# Substitutions in a minibinder against a DUF4440 domain protein

The target is a DUF4440 domain-containing protein from Betaproteobacteria.

Target sequence: MLESIEHQIDAVEEELRLAMLASDVESLDALISPSLIFTTHFGSSISKQDDLDIHRSGALKFQAIEPSERKVLILNGLGYVSVRMRLSGAFSGSPFQEDVRFSRVWQRSQRNSWQVVVGQATVVQPK

Starting binder sequence: MMSFALPIMEYAVERAEDEEELRKIYEDIKKFLKKASPEVAEDIKEILKIAEEKIEKFKKKKKKQ

Predicted complex (target, then binder):
């Protein structure tokens, strides 16, 4: 039985989560498109290199990355994901906790593997 | 996927409790400037400026004690 595209997206989303949690730069390099456009909540854009350099530094260490409220939409062969993630860890020894909704677009590479090509994050506001 | 590092850096600077801790955080943040894209580099420079001002405050407080 072939896995649905939605199941494939669920799988690469989990691969991405685990790679972030472990700061596994090799896995992140495979999962992120060299053409990545990621818009921060500051309104700036970060590249794939910016993203990888944070993990390479060893300064950012995640303790937990807990997904919830994931929505997947398959459109013209692309996988759009909206997922809430509760993040905790430390930066340079300083603990943090954040609650963020990520939007990501997954695209198949020339090698037929999924890579993140577009992303954006929005802070989940307490009510 | 790591777009959220900038706010984390800001919180680390804000929450630092002494000069030694803040200088460690400052140096870790500063390392990103060499290869940062122009937009990220400008954001990092603003965070570093805030950290420099706070370092000066810690130094001033220490001299008065």
């Amino acid at each position: 039985m072939l896995e649905s595209i939605e199941h494939q997206i669920d799988a690469v989303e989990e691969e991405l989560r685990l790679a972030m949690l472990a700061s596994d730069v090799e896995s992140l390099d495979a999962l992120i498109s060299p053409s990545l456009i990621f818009t921060t909540h500051f309104g700036s854009s970060i590249s794939k290199q910016d993203d990888l350099d944070i993990h390479r530094s060893g300064a950012l260490k995640f303790q937990a990355i807990e997904p919830s409220e994931r929505k997947v939409l398959i459109l013209n062969g692309l996988g759009y994901v909206s997922v809430r993630m509760r993040l905790s860890g430390a930066f340079s020894g300083s603990p943090f906790q954040e609650d963020v909704r990520f939007s990501r677009v997954w695209q198949r590479s020339q090698r037929n593997s999924w890579q993140v090509v577009v992303g954006q994050a929005t802070v989940v506001q307490p009510k | 996927m790591m777009s959220f590092a900038l706010p984390i850096m800001e919180y680390a600077v804000e929450r630092a409790e002494d000069e030694e801790e803040l200088r460690k955080i400052y140096e870790d943040i500063k390392k990103f400037l060499k290869k940062a894209s122009p937009e990220v580099a400008e954001d990092i420079k603003e965070i570093l400026k805030i950290a420099e001002e706070k370092i000066e405050k810690f130094k001033k407080k220490k001299k008065k004690q």

Every structure and binding outcome described here is a computed prediction, and none comes from measurement.

## I29S+S37K

The mutant I29S+S37K is probably a worse binder than the starting design. Originally, binder Ile29 in helix 2 rests against target Phe91, and binder Ser37, in the following loop, hydrogen-bonds to target Asp50. The mutant cannot be placed reliably on the target, so its contacts are unknown. Either substitution could be responsible, and both are discarded.

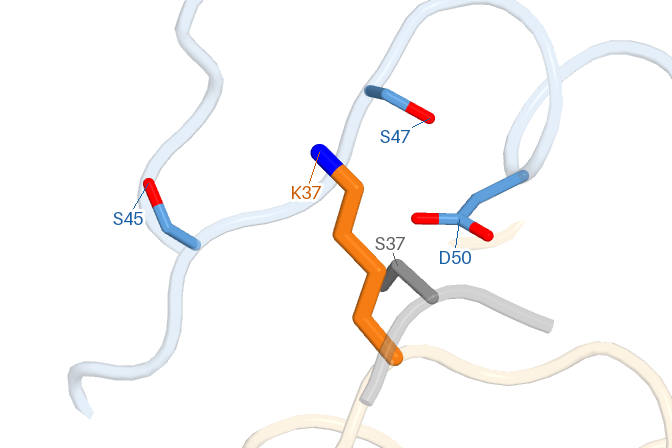
S37K near target Ser45, Ser47 and Asp50, with the old side chain gray, the new one orange and target residues blue. Throughout, dashed lines are the polar contacts of just the one model drawn; the text counts only contacts that most of the models share.

## E10D+I25F

Relative to the starting design, E10D+I25F lowers predicted affinity. Binder Glu10 in helix 1 lies against target Phe42, while binder Ile25 in helix 2 only grazes target Ser92. One side chain becomes shorter and the other bulkier, but the modelled complex is too uncertain to show how either fits. Neither is kept.

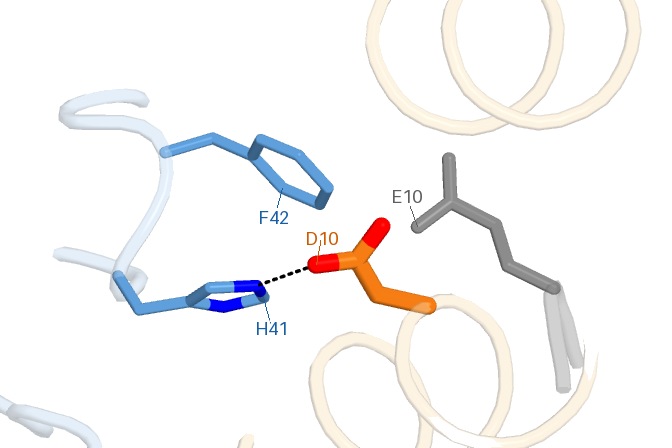
E10D beside target His41 and Phe42.

## L6Y+A12S

In the calculations, L6Y+A12S weakens binding. Within helix 1 of the binder, Leu6 contacts target Phe42, and Ala12 brushes target Phe91 and Ser94. Both substitutions put hydroxyl groups near aromatic surfaces, which may be unfavorable, although no dependable binding arrangement emerges to support this. The starting design is retained.

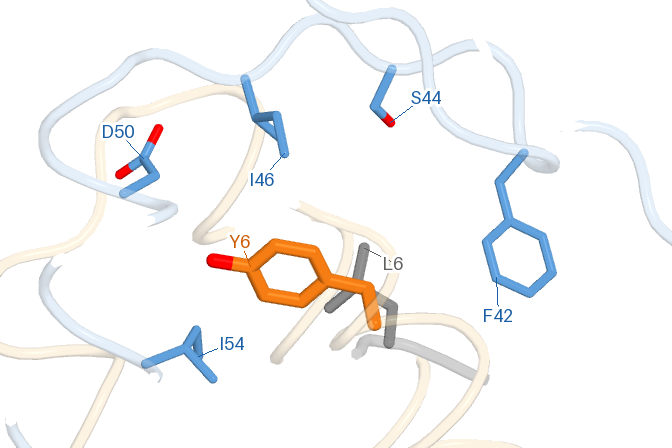
L6Y among target Phe42, Ser44, Ile46, Asp50 and Ile54.

## F32L

F32L gives a much better predicted binder. Binder Phe32 in helix 2 contacts target Asp53, Ile54, Ser57 and Phe91, whereas leucine keeps only Ile54. Binder Met1 also loses target Phe102. The gain therefore does not come from more extensive contact. The rigid ring may crowd the target helix bearing Asp53 and Ser57, while leucine preserves a hydrophobic contact in less space. This mutant becomes the best design so far.

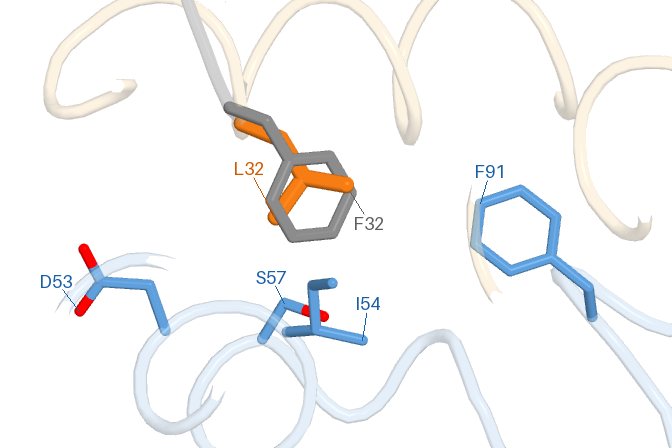
F32L with target Asp53, Ile54, Ser57 and Phe91.

## I25L

I25L is probably a far worse binder than the best design so far. Binder Ile25 lies at the fringe of target Phe91, Ser92 and Ser94. Leucine settles against Phe91, and binder Glu21 gains a hydrogen bond to target Ser94. These apparently favorable contacts do not explain the loss, and isoleucine stays.

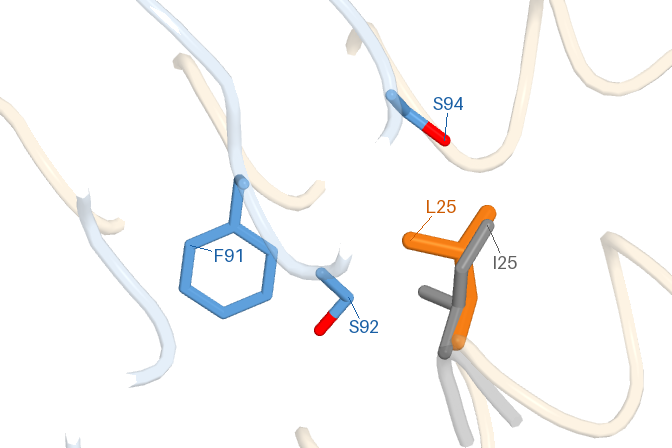
I25L next to target Phe91, Ser92 and Ser94.

## I29S

Against the best design so far, I29S sharply lowers predicted affinity. Binder Ile29 presses on target Phe91, which serine scarcely reaches. Elsewhere, binder Lys24 gains contact with target Ser92, and binder Glu39 stops packing against target Ser44. A small polar side chain probably leaves the Phe91 ring poorly covered, so Ile29 is retained.

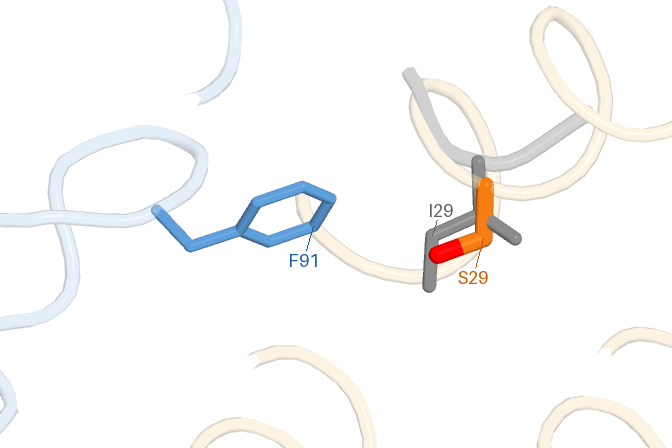
I29S facing target Phe91.

## L32M

The models indicate that L32M weakens binding. Binder Leu32 contacts target Ile54, but methionine turns to target Phe91 instead. Since phenylalanine also fares worse than leucine here, hydrophobicity alone seems insufficient, and a compact, branched shape may fit best against Ile54. Leucine remains.

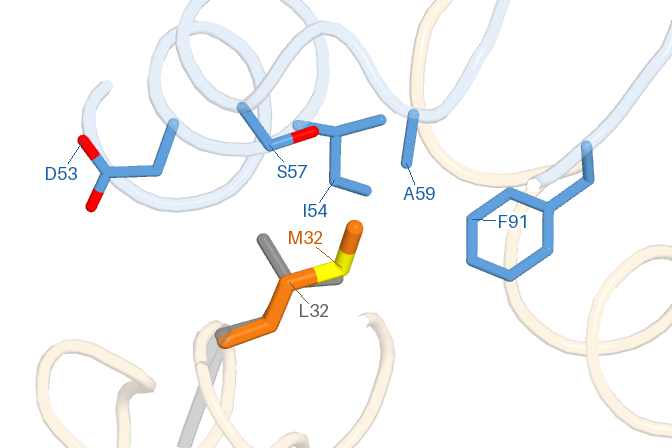
L32M among target Asp53, Ile54, Ser57, Ala59 and Phe91.

## S37P

S37P yields a much worse predicted binder and is rejected. Binder Ser37 hydrogen-bonds to target Asp50 through both backbone and side chain. Proline has neither an amide hydrogen nor a hydroxyl, and it constrains the loop. The mutant has no reliable placement, as with the earlier one containing Lys37, which suggests that serine's hold on Asp50 helps position the binder.

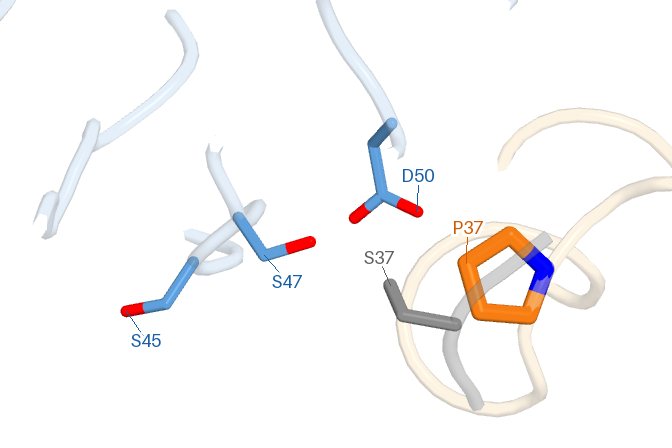
S37P near target Ser45, Ser47 and Asp50.

## I8L+I25M

I8L+I25M probably binds far less well than the best design so far. Binder Ile8 in helix 1 contacts target Phe91 and Phe96, while leucine exchanges Phe91 for Glu98. Binder Met25 only skims target Ser92 and Ser94, losing isoleucine's slight contact with Phe91, and binder Asp28 loses target Ala59. Withdrawal from Phe91 is a plausible cause, but the two substitutions cannot be separated, and neither is kept.

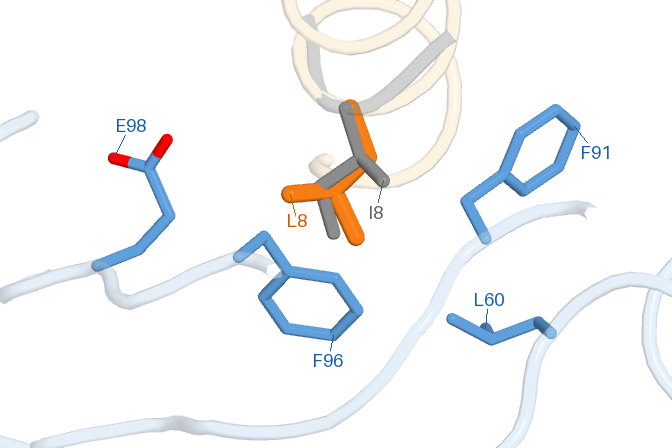
I8L with target Leu60, Phe91, Phe96 and Glu98.

## M2F+A5G

Compared with the best design so far, M2F+A5G reduces predicted affinity. Binder Met2, in the N-terminal loop, lies against target Asp51 and forms a backbone hydrogen bond to it; phenylalanine keeps the packing without the bond. In helix 1, replacing binder Ala5 with glycine removes the methyl group resting on target Ile54 and may loosen the helix. Either loss could matter, and the pair is dropped.

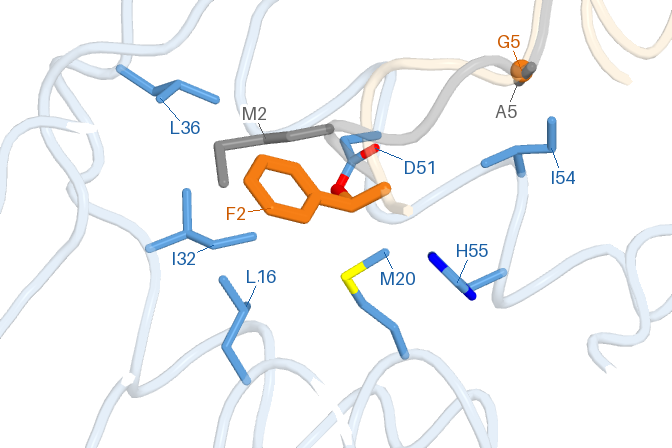
M2F and A5G among target Leu16, Met20, Ile32, Leu36, Asp51, Ile54 and His55.

## E10D+A12P

E10D+A12P is computed to weaken binding greatly and is not adopted. Binder Asp10 keeps glutamate's contact with target Phe42, and binder Pro12 meets target Phe91 more closely than alanine does. The binder's N-terminal contacts also shift: Met2 and Phe4 gain target Met20, and Phe4 gains target Asp51, but Met2 loses its bond to Asp51 and Ala5 leaves target Ile54. Proline may distort helix 1, although aspartate also favors helices less than glutamate and could contribute.

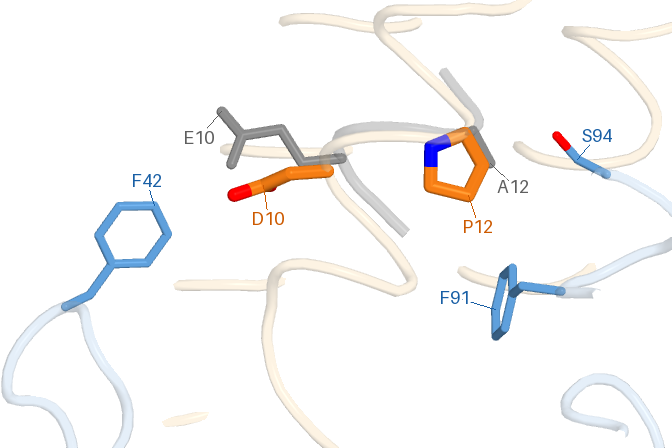
E10D and A12P with target Phe42, Phe91 and Ser94.

## K35R

K35R brings essentially no change in predicted binding. Binder Lys35 in helix 2 lies against target Asp53. Arginine forms a salt bridge with Asp53, and a backbone hydrogen bond to target Gln49 appears, but its positive charge also approaches target Arg56. Attraction and repulsion may cancel, and lysine is retained.

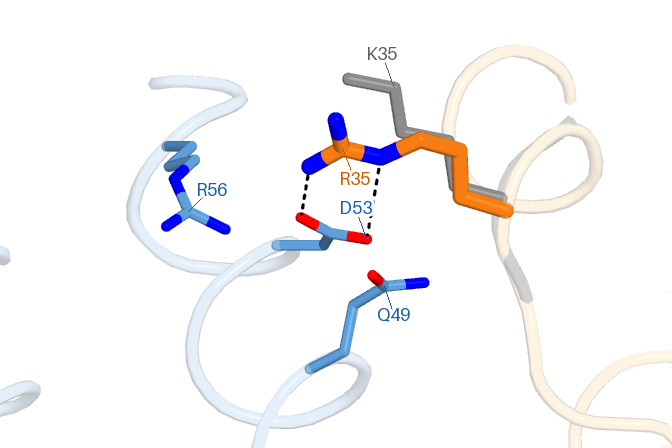
K35R beside target Gln49, Asp53 and Arg56.

## P7I+A12V

P7I+A12V is probably a better binder than the best design so far, and it takes over that role. Binder Pro7 contacts target His41, and isoleucine extends this to Glu98 and Val123 on the target's strands. Binder Val12 rests against target Phe91 and Ser94, which alanine only brushes. In addition, binder Met1 gains target Ile32, and binder Ile8 gains target Phe62. Fuller hydrophobic packing and the removal of a proline from helix 1 could both help, though neither substitution is tested alone.

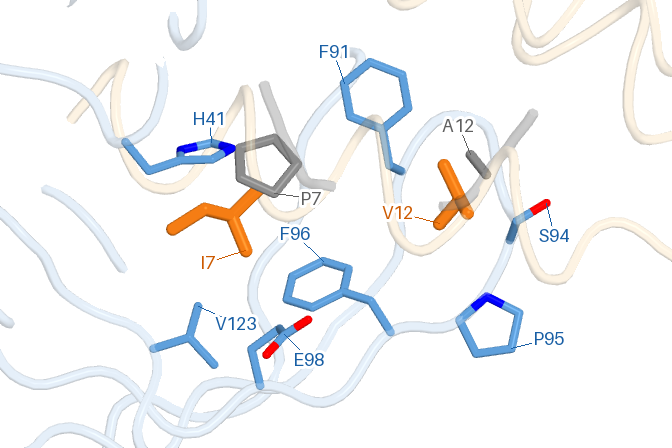
P7I and A12V with target His41, Phe91, Ser94, Pro95, Phe96, Glu98 and Val123.

## F4G+I44M

With the best design so far as the baseline, F4G+I44M raises predicted affinity, and both substitutions are carried forward. Binder Phe4 in helix 1 contacts target Met20, Leu60, Phe62, Leu87 and Phe102, whereas glycine only just reaches Phe102. Binder Met1 loses target Ile32 and Asp51, but binder Met2 gains target Phe38 and Val116, and binder Ile7 gains target Val100.

Removing the ring may let these neighbors settle onto the target's strands. Binder position 44 in helix 3 has no persistent target contact as either residue, yet it could influence the binder's own packing, so the gain belongs to the pair.

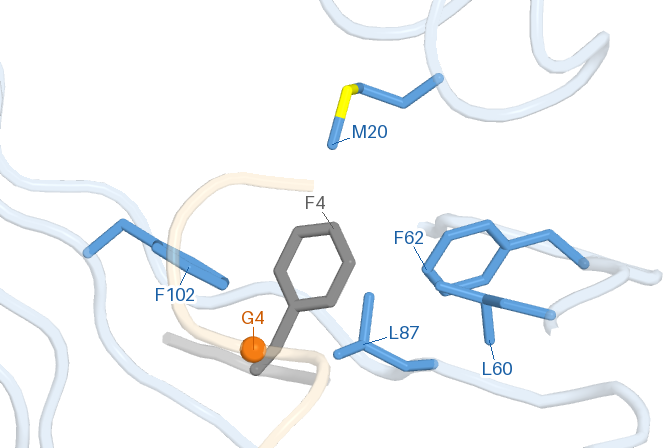
F4G among target Met20, Leu60, Phe62, Leu87 and Phe102.

## G4I+A36E

In the modelled comparison, G4I+A36E weakens binding. Binder Ile4 makes firmer contact with target Phe102 than glycine does, and binder Leu32 gains target Ser57. However, binder Met2 and Ile7 lose their newly acquired strand contacts, consistent with bulk at position 4 displacing them. In the binder's loop, Ala36 lies lightly against target Asp50, and glutamate brings a negative charge close to both Asp50 and Asp53. Crowding, repulsion or both may be responsible, and the pair is rejected.

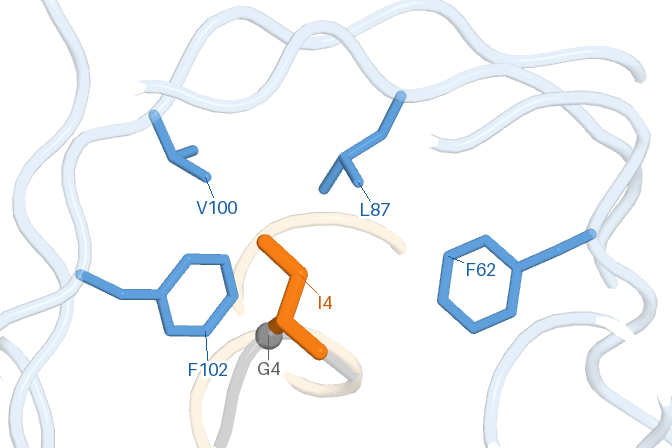
G4I with target Phe62, Leu87, Val100 and Phe102.

## E21Y+I25L

E21Y+I25L makes a worse predicted binder and is set aside. Binder Glu21 in helix 2 packs against and hydrogen-bonds to target Ser94, with which tyrosine has only marginal contact. Binder Leu25 keeps isoleucine's contacts with target Phe91 and Ser94, while binder Asp28 loses target Ala59. The missing hydrogen bond may matter, but I25L is already unfavorable by itself in an earlier background.

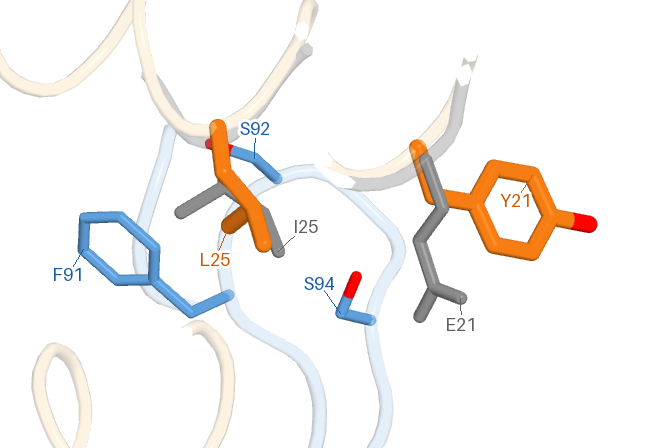
E21Y and I25L beside target Phe91, Ser92 and Ser94.

## K24T+D43Y

K24T+D43Y is probably a worse binder than the best design so far. Binder position 24 in helix 2 hardly reaches target Ser92 as either lysine or threonine. In helix 3, binder Asp43 contacts target Phe42 and hydrogen-bonds to target Ser44. Tyrosine keeps Phe42 but bonds to and packs against target His41 instead of Ser44. Meanwhile, binder Leu6 loses target Thr40, and binder Glu10 stops packing against His41 and Phe42. The ring may push helix 1 off this target loop, although an effect of K24T cannot be excluded. Neither is kept.

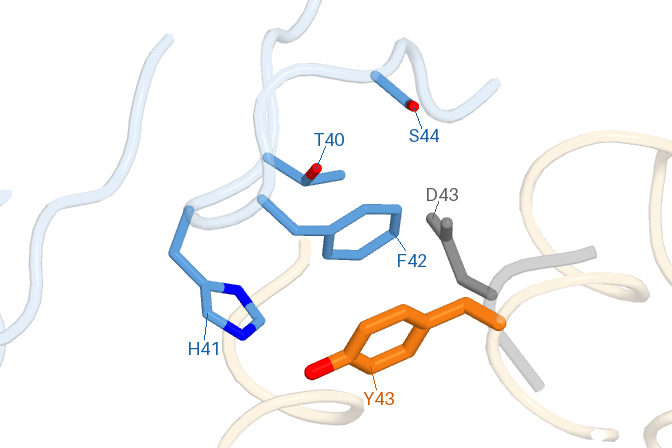
D43Y with target Thr40, His41, Phe42 and Ser44.

## The final design

The best design overall carries F4G+P7I+A12V+F32L+I44M. It is predicted to bind far better than the starting design, and its interface is modelled with confidence.

Final binder sequence: MMSGALIIMEYVVERAEDEEELRKIYEDIKKLLKKASPEVAEDMKEILKIAEEKIEKFKKKKKKQ

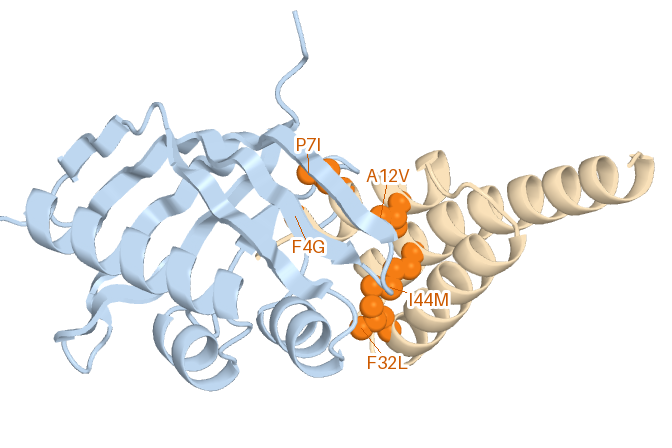
The final complex, with the target pale blue, the binder pale orange and side chains that differ from the start as orange spheres.

## What the predictions favor

The predictions favor moderately sized aliphatic side chains around target Phe91 and Ile54. Binder Ile8, Met9, Val12, Ile25, Ile29 and Leu32 surround Phe91, and Ala5 and Leu32 cover Ile54. Single substitutions give the clearest evidence: leucine is preferred to phenylalanine or methionine at position 32, isoleucine to serine at 29, and isoleucine to leucine at 25.

Along the target's strands, the favored binder has Met2 against Phe38 and Val116, and Ile7 against Val100 and Val123, with glycine at position 4 apparently leaving them room. These preferences rest on paired substitutions and are less certain.

Polar contacts complete the modelled interface. Binder Ser37 is best preserved for its hydrogen bonds to target Asp50. The favored design also bonds binder Met2 through its backbone to target Asp51, binder Glu21 to target Ser94, and binder Asp43 to target Ser44.

The predictions argue against proline at binder position 37 and, more tentatively, against proline in helix 1, bulk at positions 4 and 43, and negative charge at position 36 beside target Asp50 and Asp53. Additional contacts are not reliably rewarded, and side chains that fit without displacing their neighbors appear to serve this target best.